Researcher: What surface does this 80-residue minibinder cover? Its target is the MTTase N-terminal domain of tRNA-2-methylthio-N(6)-dimethylallyladenosine synthase from Deinococcus geothermalis.

The target sequence is: MRAHLITYGCQMNEYDTHLVESQLVSFGADIVSSVDEADFVLINTCAVRGKPVDKVRSLLGDLRKQKAQRPLVVGMMGCLAQLEEGQQIARKFEVDVLLGPGSLLDIGKALETNER

The starting binder is: MSPEDERAYGRIRAALVIVAIILANLRGGRKVSPYVMGAIDRWRDEARELAEESGDPRVQRLFRRFERAYRAARRLIEEQ

This is the structural model for those sequences.
């Protein structure tokens, strides 16, 4: 799996993105520097209005087109993903994965426990 | 595990975590684009190769677990 993470928002969003990136690396994912190199793109955003939301919609529109042309999974995280408006955007743009806080860590722990 | 087996285990685990989240979203009633099948199929092919090259029973067990999650997710996507 080759993952690319994109953050729209404040310093707290950047911190959360770094944590998720570290979790993916600890599980064995490759982190890549561009959408074109990735088979999993994760978008972290809390933008609800204005130019940042327009940028997110533009990116999701492009990713939806790319999904039709190549193997690609698209995810969303951050507080927009928890809001009704963000969930409507996710449905419209066919986002495949919604990540809640701590989802990767919880699933990783469950997998390790059951491997015993 | 050898360093090679640890790498194989990690790569299969990374794919399994994301497929498990996809599966949980599908079971919660969320629709997922059928185009995602190409990506998870590629991850399945890589995971199978890694498991075939590894002699470590932990890698083999993890791959069987991944394959079950993969099949479940793929079935639900096809039934959408």
């Amino acid at each position: 799996m080759r993952a690319h993470l994109i953050t729209y928002g404040c310093q707290m969003n950047e911190y959360d993105t770094h944590l998720v990136e570290s979790q993916l690396v600890s599980f064995g994912a490759d982190i890549v520097s561009s959408v074109d190199e990735a088979d999993f793109v994760l978008i972290n955003t809390c933008a609800v209005r204005g130019k940042p939301v327009d940028k997110v919609r533009s990116l999701l529109g492009d990713l939806r087109k790319q999904k039709a042309q190549r193997p690609l999974v698209v995810g969303m995280m951050g507080c927009l993903a928890q809001l009704e408006e963000g969930q409507q955007i996710a449905r419209k743009f066919e986002v495949d994965v919604l990540l809640g806080p701590g989802s990767l860590l919880d699933i990783g722990k469950a997998l390790e426990t059951n491997e015993r | 595990m050898s360093p090679e087996d640890e790498r194989a285990y990690g790569r299969i685990r990374a794919a399994l975590v994301i497929v498990a989240i996809i599966l949980a979203n599908l079971r919660g009633g969320r629709k997922v684009s059928p185009y995602v099948m190409g990506a998870i199929d590629r991850w399945r092919d890589e995971a199978r190769e890694l498991a075939e090259e590894s002699g470590d029973p932990r890698v083999q067990r993890l791959f069987r677990r991944f394959e079950r999650a993969y099949r479940a997710a793929r079935r639900l996507i096809e039934e959408q």

Modeller: It covers a largely hydrophobic patch of strands and helices, bordered by loops and charged residues, mainly with its first two helices. All structures and binding outcomes here are computational estimates, and none has been measured.

Researcher: With the starting binder as the parent sequence, what do Ala14 to Gly and Ile18 to Ala do in helix 1?

Modeller: Predicted affinity decreases sharply. Ala14 rests against target Phe27, Gly28 and Ala29, and Ile18 against target Met1 and Phe40, whereas their replacements only graze the surface. Glycine may also loosen the helix, though this variant cannot separate the two substitutions.

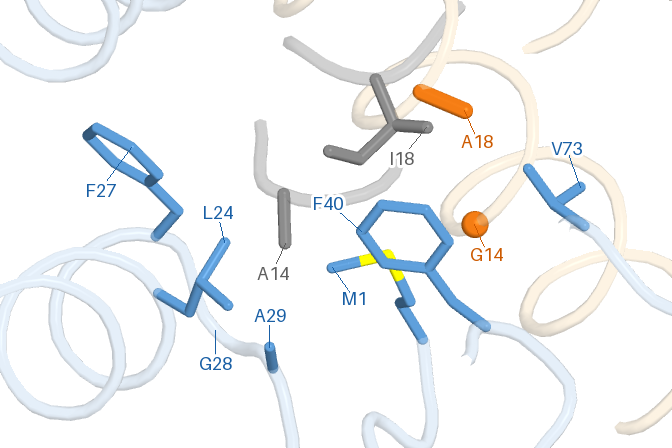
Ala14 to Gly and Ile18 to Ala near target Met1, Phe27 and Phe40, with old side chains gray, new ones orange and target residues blue. These views use one predicted model apiece and draw its polar contacts as dashes; the text follows the consensus of the predictions, so the two can differ.

Researcher: What about Ala14 to Tyr, with Arg58 to Tyr in helix 3?

Modeller: There is a large decrease in predicted affinity. Tyr14 reaches target Met1, but binder Ile18 loses that residue and binder Trp43 loses target Phe40, suggesting that the ring displaces its neighbours. Position 58 makes no lasting contact with either side chain.

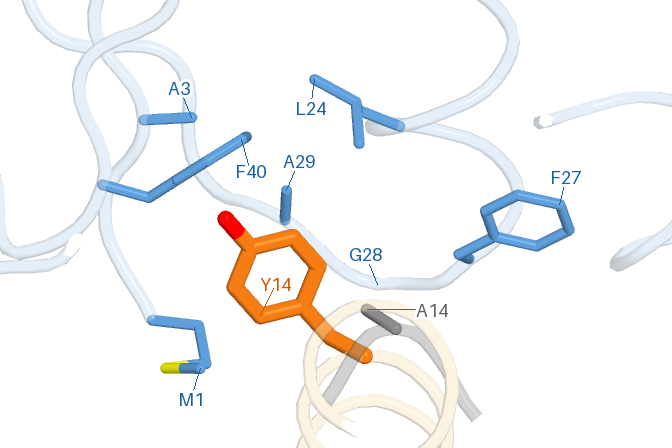
Ala14 to Tyr beside target Met1, Phe27, Gly28 and Ala29.

Researcher: And Ile18 to Ala alone?

Modeller: Predicted affinity increases, and this becomes the parent sequence. Alanine keeps target Met1 and gives up Phe40, while binder Ala20 and Asn25 gain contacts with target Ile107 and Val97, respectively. A smaller side chain may let the helix settle better. This also implicates Gly14 in the earlier paired loss.

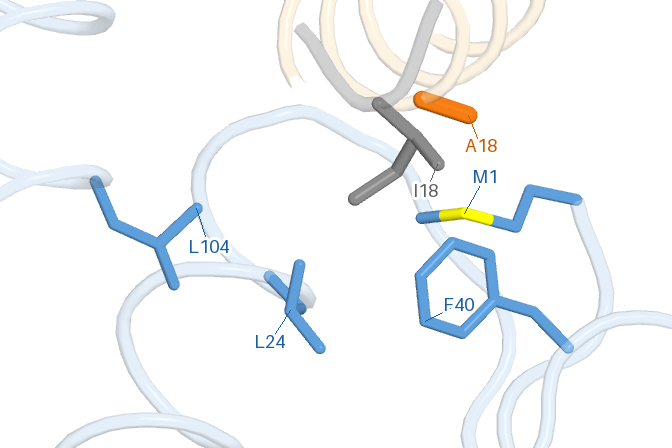
Ile18 to Ala near target Met1 and Phe40.

Researcher: How does Ala14 to Ile fare?

Modeller: It decreases predicted affinity greatly. Isoleucine adds contacts with target Met1, Leu24 and Phe27, yet binder helix 2 loses contacts with target Pro71 and Phe40. As with tyrosine, extra bulk seems to disturb the fit elsewhere.

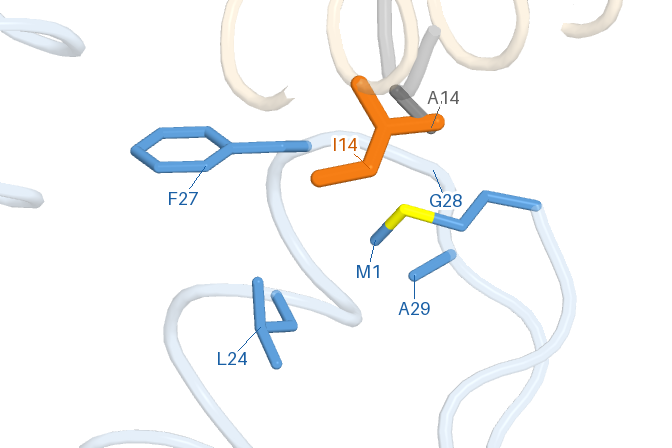
Ala14 to Ile among target Met1, Leu24 and Phe27.

Researcher: What happens next door with Arg13 to Ser?

Modeller: Predicted affinity decreases. Arginine hydrogen-bonds to the backbone of target Ser26 and Phe27, lies against Phe27 and Leu111, and forms a salt bridge with Glu115. Of these, the short serine keeps only the bond to Phe27.

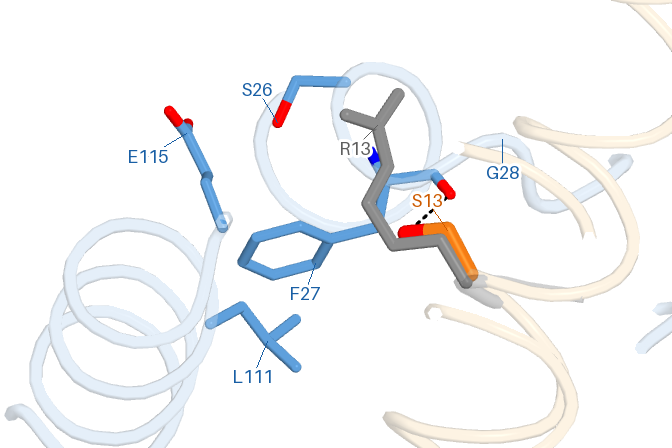
Arg13 to Ser with target Ser26, Phe27 and Glu115.

Researcher: And Arg13 to Ile?

Modeller: Predicted affinity decreases steeply. Isoleucine preserves the packing against target Phe27 and Leu111 but loses the hydrogen bonds and salt bridge, so hydrophobic contact alone appears insufficient.

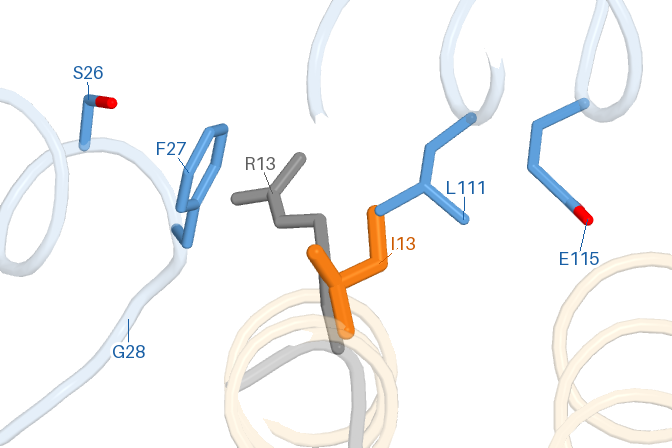
Arg13 to Ile with target Phe27, Leu111 and Glu115.

Researcher: What does Leu16 to Lys do, one turn along?

Modeller: It brings a large decrease in predicted affinity. Leucine covers target Leu111, whereas lysine meets Asn114 instead, and neighbouring binder residues lose contacts with target Leu104, Ile107 and Leu111. A charge probably suits this nonpolar stretch poorly.

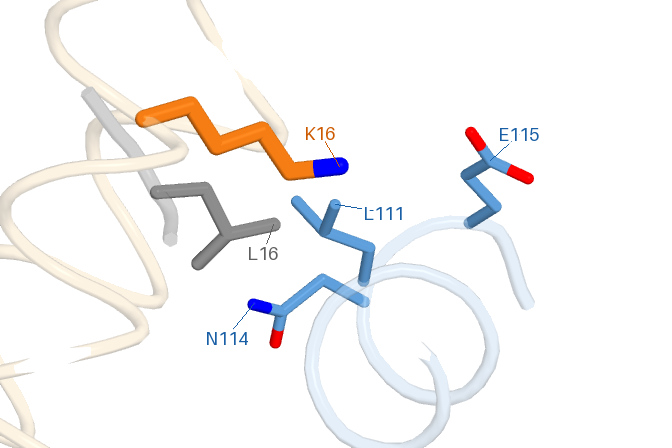
Leu16 to Lys near target Leu111 and Asn114.

Researcher: How about Ala18 to Arg, with Ala39 to Val in helix 2?

Modeller: Predicted affinity decreases sharply. The alanines touch target Met1 and Pro71, respectively, but the variant cannot be placed reliably on the target. Crowding is plausible, though there are no trustworthy new contacts to show it.

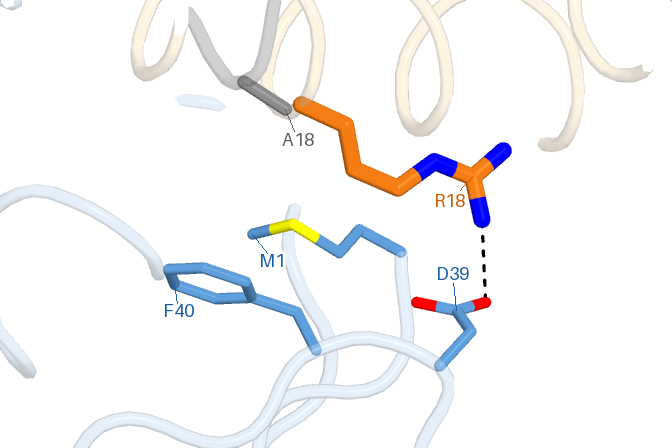
Ala18 to Arg near target Met1, Asp39 and Phe40.

Researcher: And Arg42 to Glu with Trp43 to Val, both in helix 2?

Modeller: The decrease in predicted affinity is large, and the binding geometry becomes uncertain. Trp43 hydrogen-bonds to target Asp39 and lies against Phe40 and Val73, a role valine is unlikely to fill. Glutamate removes a positive charge near target Arg2 but might repel Asp39. Either substitution could contribute.

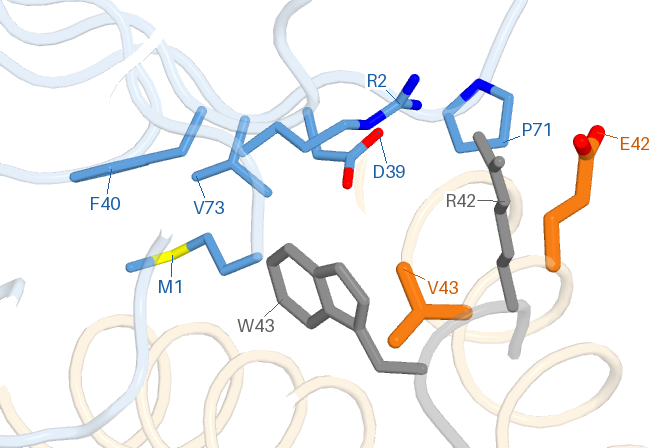
Arg42 to Glu and Trp43 to Val with target Arg2, Asp39 and Phe40.

Researcher: What follows from Ile21 to Leu in helix 1 and Val36 to Glu in helix 2?

Modeller: Predicted affinity decreases greatly, with no dependable bound arrangement. Ile21 sits among target Phe40, Val97, Leu99 and Leu104, and Val36 against target Asp96. Putting glutamate beside that aspartate could cause repulsion.

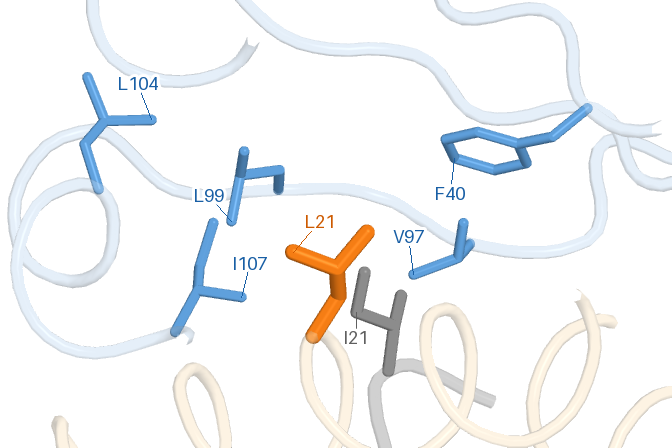
Ile21 to Leu among target Phe40, Val97, Leu99 and Leu104.

Researcher: What about Arg13 to Gln, with Tyr35 to Arg in helix 2?

Modeller: This pair decreases predicted affinity substantially. Glutamine still touches target Phe27 but lacks arginine's salt bridge and hydrogen bonds. Tyr35 leans on target Lys67 and Ala68, which Arg35 only brushes, perhaps because the lysine repels it.

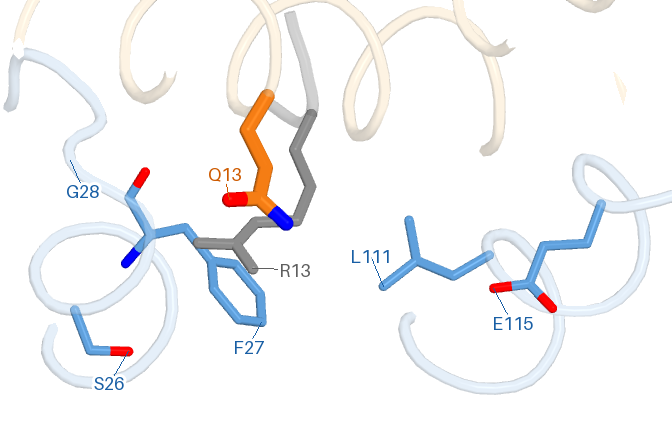
Arg13 to Gln beside target Phe27, Leu111 and Glu115.

Researcher: And Ala39 to Ile, with Arg65 to Gly in helix 3?

Modeller: Predicted affinity decreases by a wide margin. Isoleucine keeps target Pro71 and adds Asp39, but glycine abandons arginine's contacts with target Leu111 and Asn114 and may weaken its helix. Binder Trp43 also loses target Phe40, and the cost cannot be assigned to one substitution.

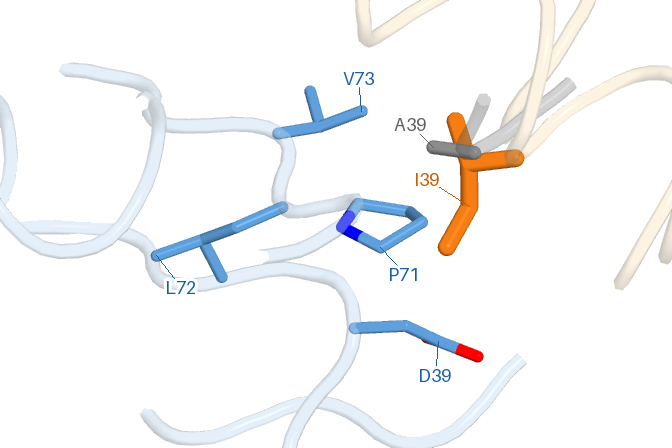
Ala39 to Ile near target Asp39 and Pro71.

Researcher: How do Ala24 to Gln in helix 1 and Arg42 to Met fare?

Modeller: Predicted affinity increases, and both join Ala18 in the parent sequence. Where alanine has no steady partner, Gln24 hydrogen-bonds to target Ser103 and touches Ile107. Met42 replaces a like charge near target Arg2 with packing against Asp39 and Pro71. Both changes look helpful, but their shares are unknown.

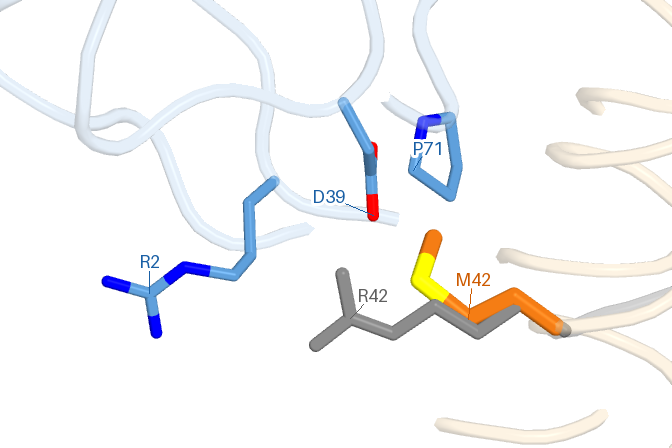
Arg42 to Met with target Arg2, Asp39 and Pro71.

Researcher: What do Asn25 to Met in helix 1 and Val36 to Phe do?

Modeller: They decrease predicted affinity sharply and leave the binder's placement unresolved. Methionine cannot reproduce asparagine's hydrogen bond to the backbone of target Leu98, and phenylalanine may be too large for valine's place against target Val73 and Asp96.

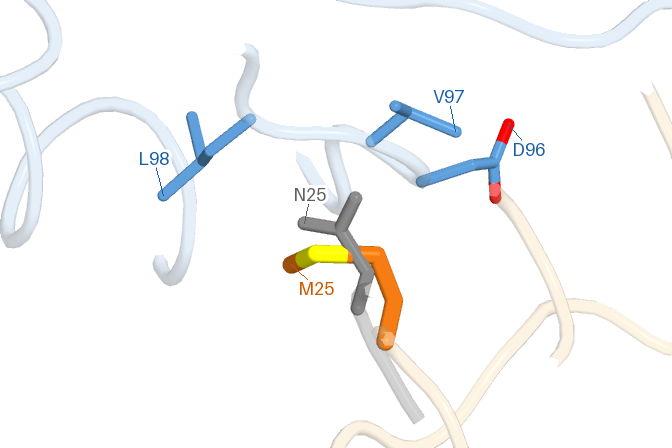
Asn25 to Met beside target Asp96, Val97 and Leu98.

Researcher: And Ile21 to Leu with Tyr35 to Thr?

Modeller: Predicted affinity is about the same, so the parent sequence stays. Leucine keeps target Leu99 and Leu104, trading Phe40 and Val97 for Ile107, while threonine retains target Lys67 but not Ala68. This tolerance suggests that Glu36 is the main liability in the earlier Leu21 variant.

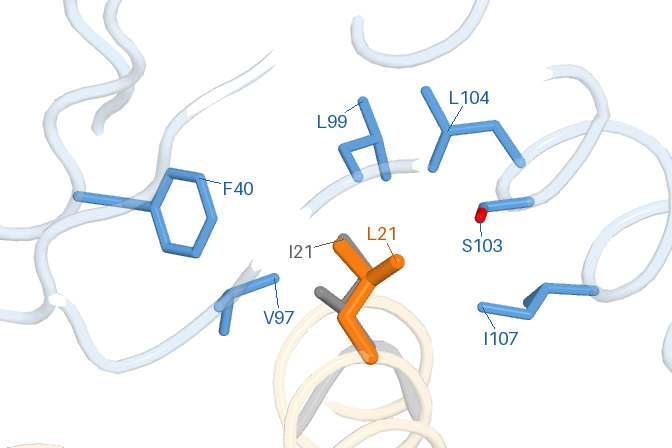
Ile21 to Leu near target Leu99, Leu104 and Ile107.

Researcher: What about Gly10 to Ser, early in helix 1?

Modeller: Predicted affinity is essentially unchanged, and serine is not adopted. Either residue only skims target Phe27 and Gly28.

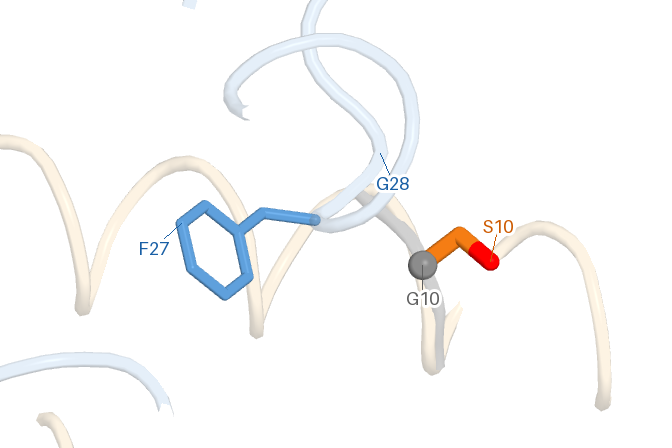
Gly10 to Ser beside target Phe27 and Gly28.

Researcher: And Ala39 to Pro?

Modeller: Predicted affinity holds roughly level, and alanine stays. Proline extends the contact from target Pro71 to Leu72 and Val73. Losses elsewhere may offset this, including the backbone hydrogen bond from binder Ser33 to target Asp96.

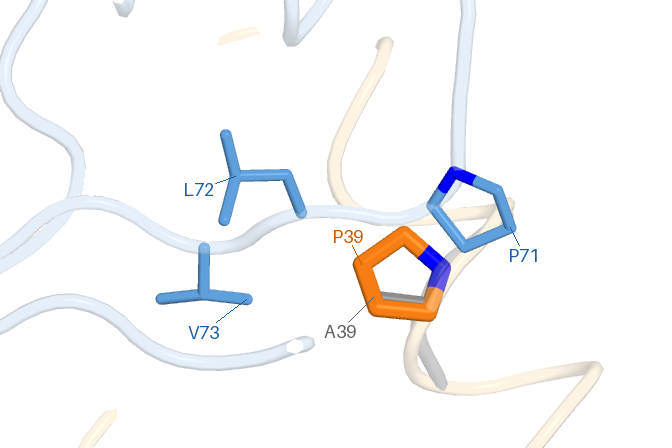
Ala39 to Pro with target Pro71, Leu72 and Val73.

Researcher: What happens with Asn25 to Ser and Met42 to Ser?

Modeller: Predicted affinity decreases. Ser25 keeps target Val97 but bonds to the backbone of Asp96 instead of Leu98. Ser42 loses methionine's contacts with target Asp39 and Pro71. Shorter reach at either position could explain the result.

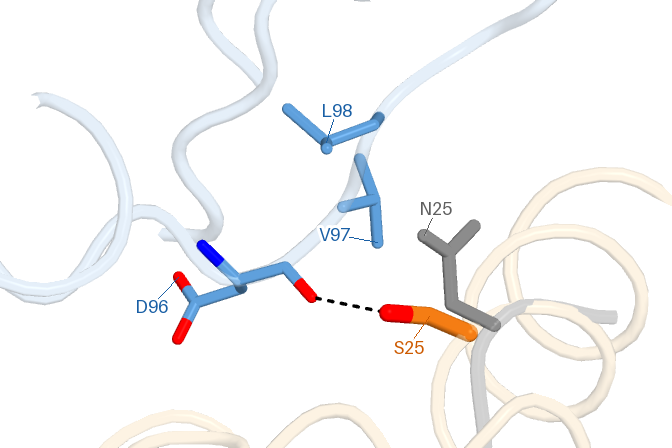
Asn25 to Ser beside target Asp96, Val97 and Leu98.

Researcher: Which design is best overall?

Modeller: The one carrying Ile18 to Ala, Ala24 to Gln and Arg42 to Met, which shows a large increase in predicted affinity over the start and a confidently modelled interface.

Its sequence is: MSPEDERAYGRIRAALVAVAIILQNLRGGRKVSPYVMGAIDMWRDEARELAEESGDPRVQRLFRRFERAYRAARRLIEEQ

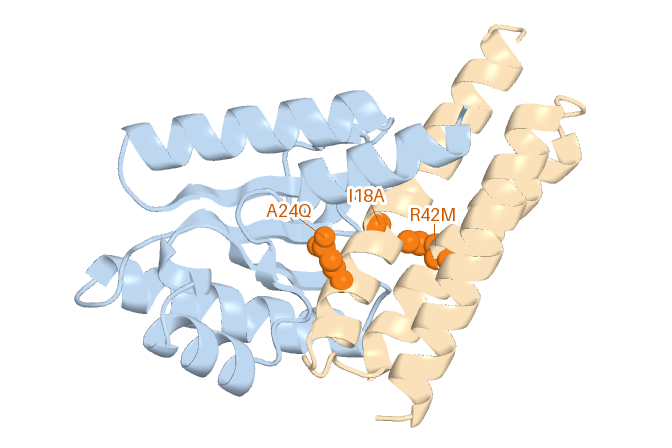
The final complex, with the target pale blue, the binder pale orange and side chains that differ from the start as orange spheres.

Researcher: So what does this target want from a binder?

Modeller: The predictions favor a first helix that lays hydrophobic side chains at 16, 17 and 21 across the target's nonpolar patch, with small alanines at 14 and 18. Polar residues flank them: Arg13 pairs with target Glu115, Gln24 reaches target Ser103, and Asn25 bonds to the target backbone. On the other helices they favor compact Val36, uncharged Met42, aromatic Trp43 and the long Arg65. The evidence for those four, and for Gln24 and Asn25, comes from paired substitutions.

Binder positions 10, 21, 35 and 39 tolerate some change. The predictions argue against glycine or bulk at 14, replacing Arg13, lysine at 16 and probably an acid at 36. Extra contacts at one position seem worthwhile only if the rest of the interface still fits.